User: The target is N-acetylmuramoyl-L-alanine amidase.

Target sequence: MKMYKRMAKSISYSPTKRNRKDVKYIVIHYTGNSNDSAKNNADYYATGNTRLAGAHFFVDKQGNIARSITLNRTAWAVGGGKYNDCKTTGGGGYYGKCTNFNSVSIELCSSTDKEAYSKEQAAAVKRLIKYIRKYCPNANAVIRHLDVNGKHCPAPMMNEKVWKKFKKAIGE

Starting binder sequence: SRRERRWARASRRALREFDRLAREARGLLEARVARRGAKNADEELAELEQEFKDQLRDLIDWLEAQR

Backbone model:
Amino acid sequence: MKMYKRMAKSISYSPTKRNRKDVKYIVIHYTGNSNDSAKNNADYYATGNTRLAGAHFFVDKQGNIARSITLNRTAWAVGGGKYNDCKTTGGGGYYGKCTNFNSVSIELCSSTDKEAYSKEQAAAVKRLIKYIRKYCPNANAVIRHLDVNGKHCPAPMMNEKVWKKFKKAIGE
Amino acid sequence: SRRERRWARASRRALREFDRLAREARGLLEARVARRGAKNADEELAELEQEFKDQLRDLIDWLEAQR
């Protein structure tokens, strides 16, 4: 699969490699940025990152894919405690089940001021999931960051109809 | 024992990563403090603190899983 590859600074991932067979979840996030690109996000995490965080992949509206952290590394993507509004949002159902250590995180380059995803973006995510599962054979569940701990992420897909449509578009 | 040796290796790795995390968090804090006139300084510090705590929690959980 063709993708831009640039490894994040070490603050974005765990000091220890992991067994890829332990990956059970693929988690969907969004960047929250209008008009950003997969390449620019990977470059940010490789050079200018001021965040104690990371994700494995970025997928932009044109369907470009960037890999920021390799699959045998744990990204600091879904950590932290459960959000206190989960009763309202329906989030957090996978809290304690999905963690940073058993997941791969995909960031959609998207925002709330435009369409939730593009056709090209969904097609790229579908291909990317196949790639992930080739190396992580137990990565059977596709969920949102919202589902892990209640963070409002990806915000455009907090609506269940939008989320279900997206999952269908990516073959899930 | 083999389990004790595995735990010892994991502990040494965790200590190195705690040291790295502390240095990076300090650097980010100092950069935020150096931003003169920031009206959002308390909010930016709270966000950094939460990210630091999240990484600490995750690293601790990882270490416990190595026992």
């Amino acid at each position: 699969m063709k993708m831009y590859k640039r490894m994040a600074k070490s603050i974005s991932y765990s000091p220890t490699k992991r067994n890829r067979k332990d990956v059970k979840y693929i988690v969907i996030h969004y960047t929250g940025n209008s008009n950003d690109s997969a390449k620019n996000n990977a470059d940010y995490y490789a050079t200018g990152n001021t965040r104690l965080a990371g994700a494995h992949f970025f997928v932009d509206k044109q369907g470009n894919i960037a890999r920021s952290i390799t699959l045998n590394r744990t990204a600091w993507a879904v950590g932290g405690g459960k959000y206190n509004d989960c009763k309202t949002t329906g989030g957090g159902g996978y809290y304690g089940k999905c963690t940073n250590f058993n997941s791969v995180s995909i960031e959609l380059c998207s925002s709330t001021d435009k369409e939730a995803y593009s056709k090209e973006q969904a097609a790229a995510v579908k291909r990317l999931i196949k790639y992930i599962r080739k190396y992580c054979p137990n990565a059977n569940a596709v969920i949102r960051h919202l589902d892990v701990n209640g963070k409002h992420c990806p915000a455009p897909m907090m609506n269940e109809k939008v989320w279900k449509k997206f999952k269908k578009a990516i073959g899930e | 024992s083999r389990r004790e040796r595995r735990w010892a290796r994991a502990s040494r790795r965790a200590l190195r990563e705690f040291d790295r995390l502390a240095r990076e968090a300090r650097g980010l804090l100092e950069a935020r403090v150096a931003r003169r006139g920031a009206k959002n300084a308390d909010e930016e510090l709270a966000e950094l603190e939460q990210e630091f705590k999240d990484q600490l929690r995750d690293l601790i959980d990882w270490l416990e899983a190595q026992r």

Reply: The structures and binding outcomes discussed here are all computed predictions, with no measurements behind them.

User: Does E17A reduce predicted binding to the target?

Reply: Yes, predicted binding drops. The mutation trims an acidic side chain on binder helix 1 to a methyl group. Neither version can be placed reliably on the target, so contacts cannot explain the drop. The starting sequence remains the working design.

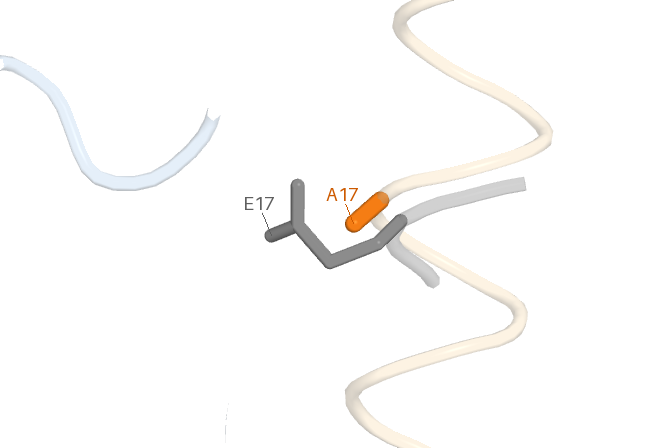
E17A, with the old side chain gray and the new one orange; target residues, blue in close-ups, are too distant to appear here. These views use one predicted model apiece and draw its polar contacts as dashes; the text goes by what most predictions agree on, which may be fewer bonds.

User: If W62Q were adopted, would it be worth keeping?

Reply: No, modelled binding declines with it. A large aromatic ring on binder helix 2 gives way to a polar amide. Losing nonpolar surface may matter, but the binder's placement is uncertain both before and after.

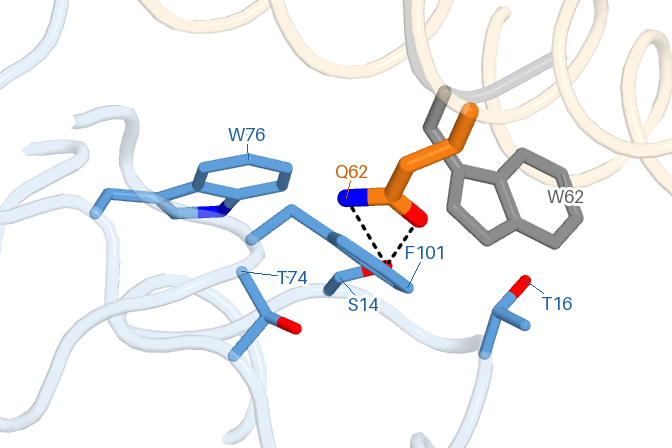
W62Q, shown with target S14, T16, T74, W76 and F101.

User: Does the E51W design gain or lose predicted affinity compared with the working design?

Reply: It loses predicted affinity. A negative charge on helix 2 is exchanged for a bulky indole ring. Neither design has a dependable binding mode, so the loss cannot be traced to a contact.

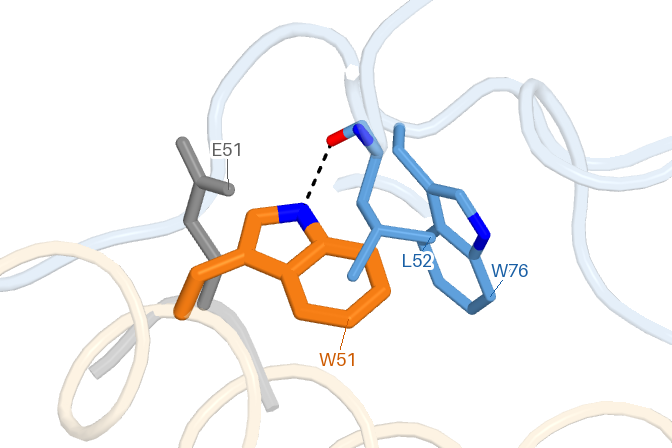
E51W beside target L52 and W76.

User: Is W62T expected to sacrifice binding strength?

Reply: Yes, it is expected to bind more weakly, and again there is no trustworthy complex to inspect. Threonine, like glutamine, is smaller and more polar than tryptophan, which suggests that the large ring is useful at this helix 2 position.

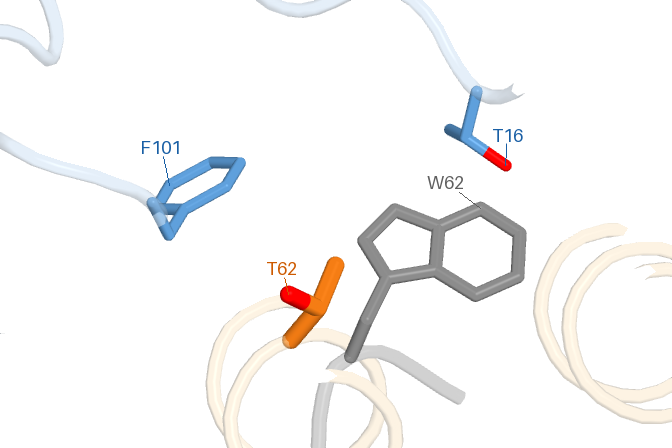
W62T near target T16 and F101.

User: Does Q55N reduce modelled binding?

Reply: No, it greatly increases modelled binding, and Q55N enters the working design. With glutamine the binder has no well-defined placement, whereas with asparagine it settles onto the target. Binder N55, on helix 2, hydrogen bonds to the backbone of target L52 and rests against target W76.

Both side chains end in an amide, but asparagine is a methylene shorter. That shorter reach probably lets the amide meet the target backbone while the helix lies close to the surface.

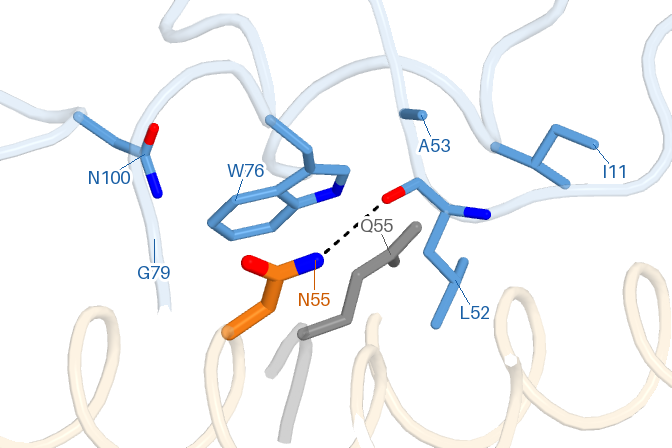
Q55N among target I11, L52, A53, W76, G79 and N100.

User: Would N55Y be worth keeping?

Reply: No, predicted binding declines steeply. Asparagine bonds to the target L52 backbone and touches target W76, while the tyrosine design has no reliable placement at all. The ring is probably too large for a site that suits a short amide.

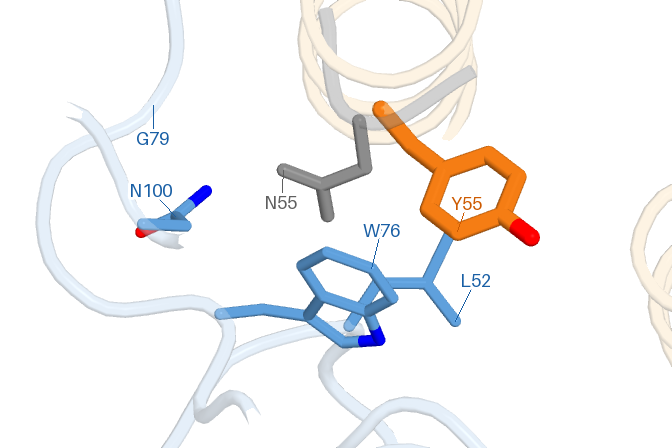
N55Y with target L52, W76, G79 and N100.

User: Explain whether D58S gains or loses computed affinity.

Reply: It loses computed affinity. Binder D58, on helix 2, hydrogen bonds to target N100 and touches target F101. Serine keeps only the F101 contact, perhaps being too short to make the bond.

Contacts also shift elsewhere. Among the changes, binder N55 gains a hydrogen bond to target N100, binder F18 leaves target P15, and binder A25 and L48 leave target L52.

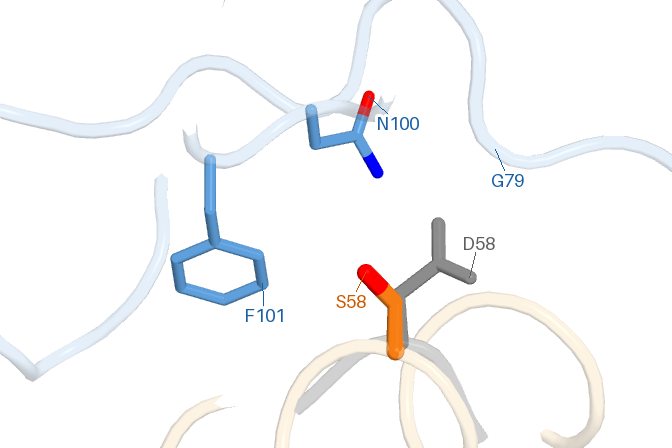
D58S beside target G79, N100 and F101.

User: Does D58E sacrifice predicted binding strength?

Reply: No, predicted strength improves, and the working design becomes Q55N/D58E. Glutamate retains aspartate's hydrogen bond to target N100 and its contact with target F101. It also bonds to the backbone of N100 and packs against that residue. The charge is unchanged, so the benefit probably comes from the extra reach into this target loop.

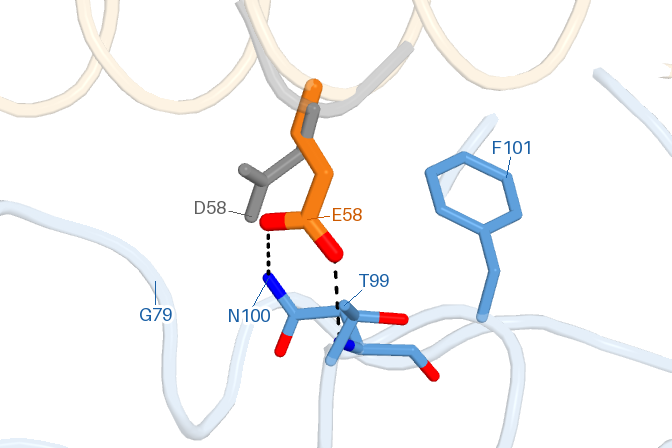
D58E with target G79, T99, N100 and F101.

User: Is L59V predicted to reduce binding?

Reply: Yes, a large reduction is predicted. Binder L59, on helix 2, lies against target F101. Valine touches target W76 instead, and binder F18 loses its contact with target P15. Valine is hydrophobic too, but it is shorter and branches next to the backbone, so it may both fall short of F101 and suit the helix less well.

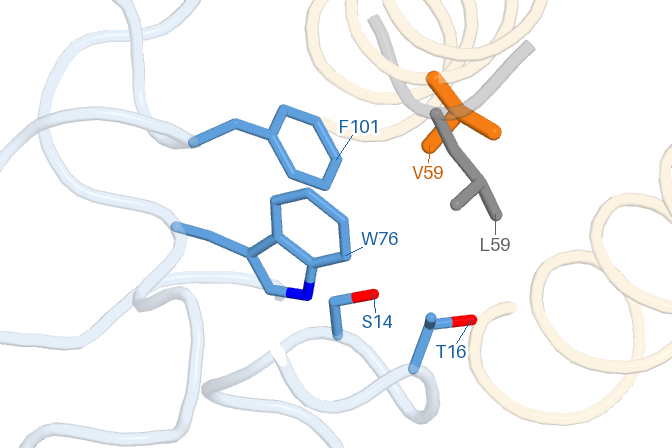
L59V among target S14, T16, W76 and F101.

User: If W62Y were adopted, would it earn its place?

Reply: No, computed binding falls sharply. In the working design, binder W62 sits against target T16 and F101. Tyrosine keeps F101 but trades T16 for target R18. Binder F52 picks up target L52, while on helix 1, E24, A25 and L29 lose target I11, L52 and T50, respectively. The different ring may be shifting how the whole binder sits.

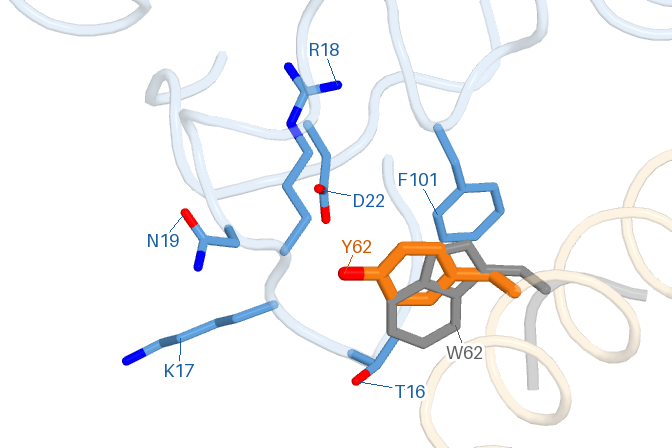
W62Y with target T16, K17, R18, N19, D22 and F101.

User: Does E24R gain or lose modelled affinity against the working design?

Reply: It loses a great deal of modelled affinity. Binder E24, on helix 1, contacts target I11, and with arginine the complex becomes uncertain. The target site includes lysines and an arginine, so a longer, positive side chain may be unwelcome. However, E24 makes no salt bridge, which leaves that explanation tentative.

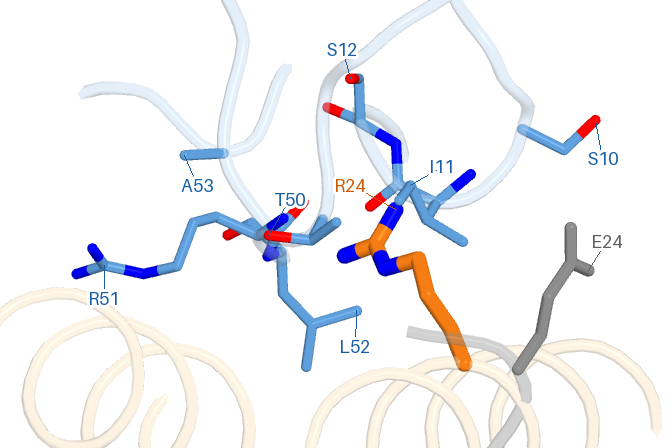
E24R overlaid near target S10, I11, S12, T50, R51, L52 and A53.

User: Does L28H sacrifice computed binding strength?

Reply: Yes, computed strength drops. Both leucine and histidine touch target T50 from helix 1, but binder F18, L21 and E24 lose their respective contacts with target P15, S10 and I11. New contacts appear, from binder F18 and F52 to target L52 and from binder D54 to the target G81 backbone. The more polar ring seems to seat helix 1 less favorably.

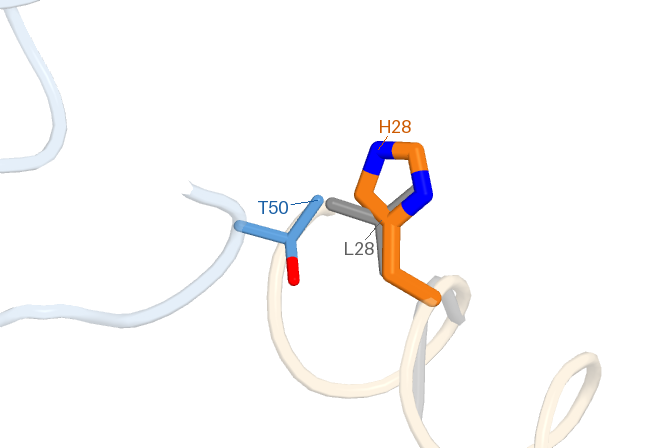
L28H next to target T50.

User: Does D54L reduce predicted binding?

Reply: Yes, it lowers predicted binding. Aspartate and leucine both lie against target G80 from helix 2, so the contacts do not explain the difference. Possibly a glycine-rich loop, which offers mostly backbone, suits a small polar neighbor better than a hydrophobic one.

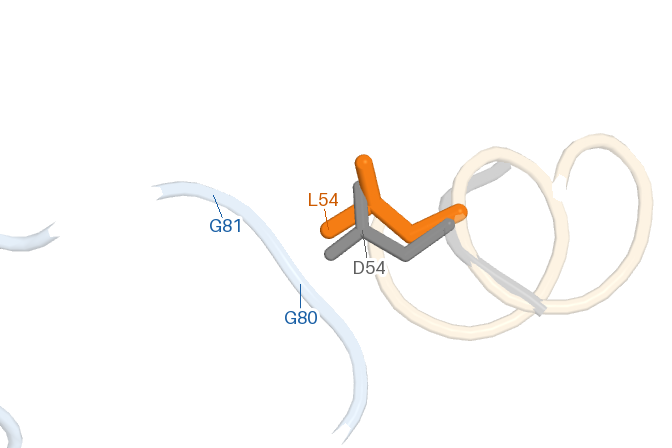
D54L beside target G80 and G81.

User: Would L29Y be worth adopting?

Reply: Not especially; modelled binding barely changes, and the working design keeps leucine. Either residue on helix 1 touches target T50. With tyrosine, binder R32 loses its hydrogen bond to T50 and binder L48 loses contact with target R51, apparently at little net cost.

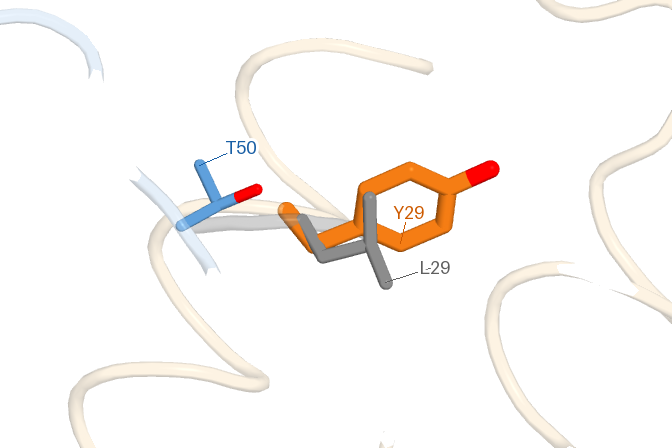
L29Y next to target T50.

User: Explain whether E51M gains or loses predicted affinity.

Reply: Neither; predicted affinity is about the same, so glutamate stays. Binder E51, on helix 2, packs against target R51 and L52, forming a salt bridge with the arginine and a hydrogen bond to the leucine's backbone. Methionine keeps only the packing. Its flexible, nonpolar chain may make up for the missing polar bonds, partly because it costs less to take out of water.

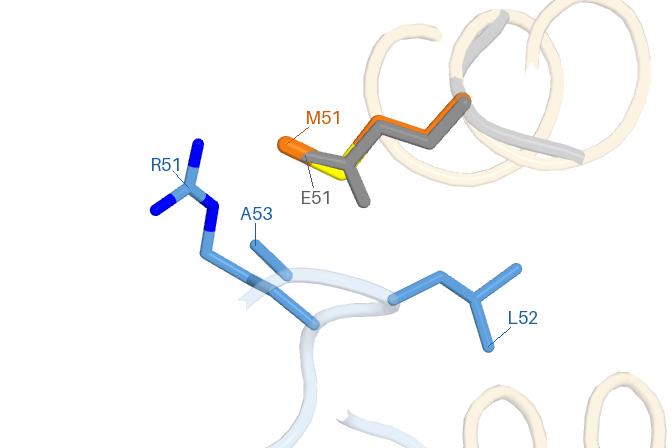
E51M with target R51, L52 and A53.

User: Is A25Y expected to sacrifice binding strength?

Reply: Yes, the expected loss is large. Binder A25, on helix 1, nestles against target I11 and L52, and tyrosine retains only I11. Binder L21 also loses target I11, while binder L29 and R32 lose target T50. A bulky ring in a space suited to a methyl group probably pushes the helix away.

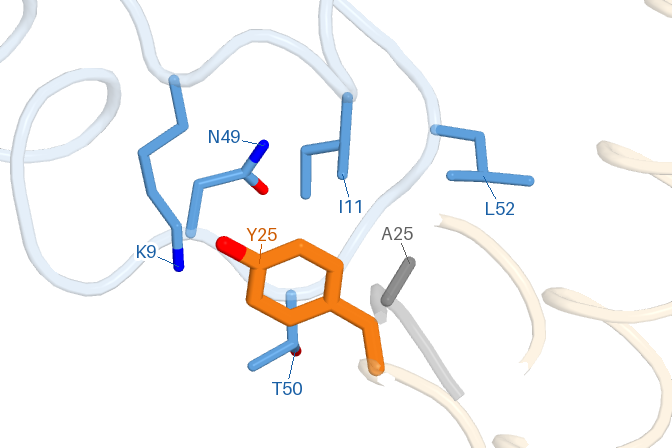
A25Y among target K9, I11, N49, T50 and L52.

User: Does W62S reduce computed binding?

Reply: Yes, computed binding weakens. Serine still touches target F101 but lacks tryptophan's contact with target T16. Binder E58 and L59 also come off F101, with L59 meeting target P15 instead, so tryptophan seems to support the packing around F101. Size alone is not the explanation, since tyrosine costs more than serine does.

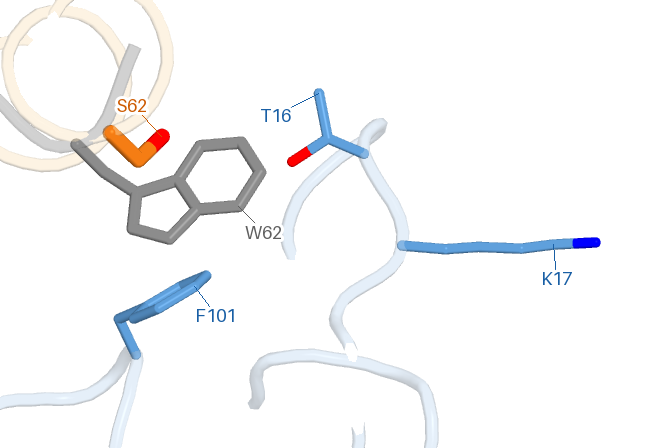
W62S near target T16, K17 and F101.

User: If L21H were adopted, would it be worth keeping?

Reply: No, predicted binding declines. Histidine keeps leucine's contacts from helix 1 to target S10 and I11, and adds a hydrogen bond to S10. However, binder E24 and A25 lose I11, and binder F18 moves from target P15 to L52. Binder F52 also gains target L52, and binder D54 bonds to the target G81 backbone. The additions apparently do not repay the disturbed packing around I11.

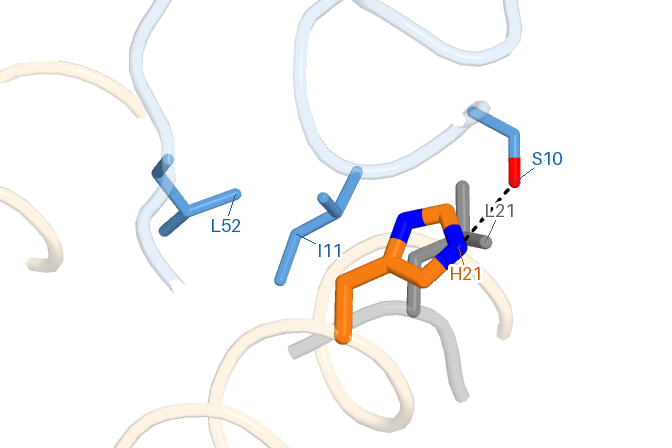
L21H with target S10, I11 and L52.

User: Does N55M gain or lose modelled affinity?

Reply: It loses modelled affinity by a wide margin. The arrangement in which binder N55 meets target W76 and the L52 backbone gives way to an unresolved one. Methionine is longer and has no amide. Taken with glutamine and tyrosine, this suggests that the position needs both compactness and hydrogen bonding.

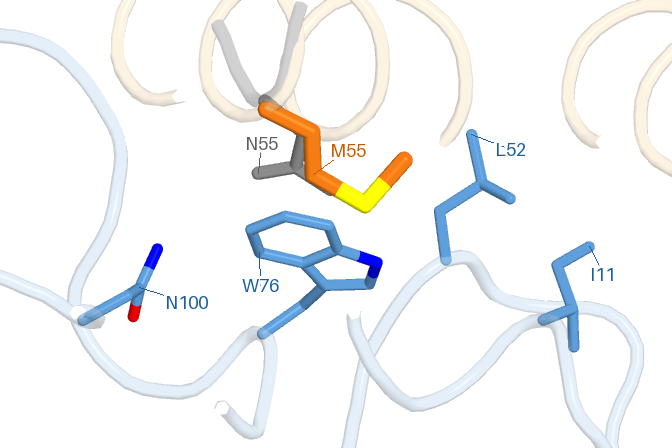
N55M among target I11, L52, W76 and N100.

User: Which design ranks best overall?

Reply: Q55N/D58E does, with a confidently modelled interface and far better predicted binding than the start.

Its sequence is: SRRERRWARASRRALREFDRLAREARGLLEARVARRGAKNADEELAELEQEFKDNLRELIDWLEAQR

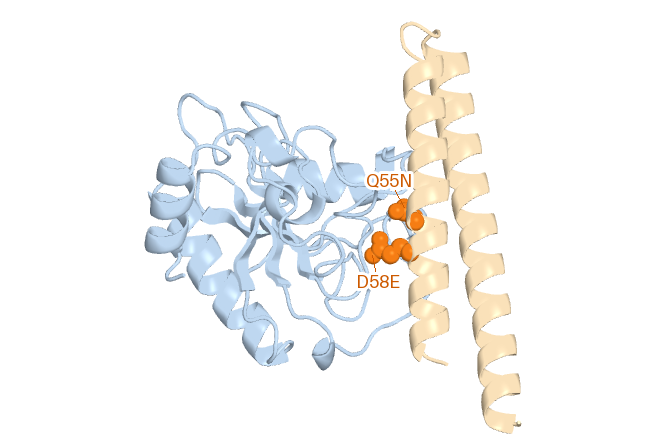
The whole complex, with the target pale blue, the binder pale orange and the Q55N/D58E side chains as orange spheres.

User: What does this target want from a binder?

Reply: The predictions favor a pair of helices lying across a site made mostly of loops, with polar side chains of well-matched length on helix 2. Asparagine at binder position 55 stands out, bonding to the target L52 backbone beside target W76. At position 58, glutamate engages target N100 better than the shorter aspartate or serine. Nearby, binder L59 and W62 are favored against target F101, and D54 against target G80.

On helix 1, the predictions favor leucine at 21, glutamate at 24 and a small alanine at 25 around target I11, with leucine at 28 against target T50. There is some freedom at binder position 29, which accepts tyrosine, and at 51 on helix 2, which accepts methionine, although tryptophan there ranks lower in the starting design.

They disfavor longer or bulkier side chains at binder positions 25 and 55, arginine at 24, histidine at 21 or 28, and leucine at 54. Even the conservative-looking L59V and W62Y carry large predicted penalties, so around target F101 a side chain's exact shape appears to matter as well as its chemical class.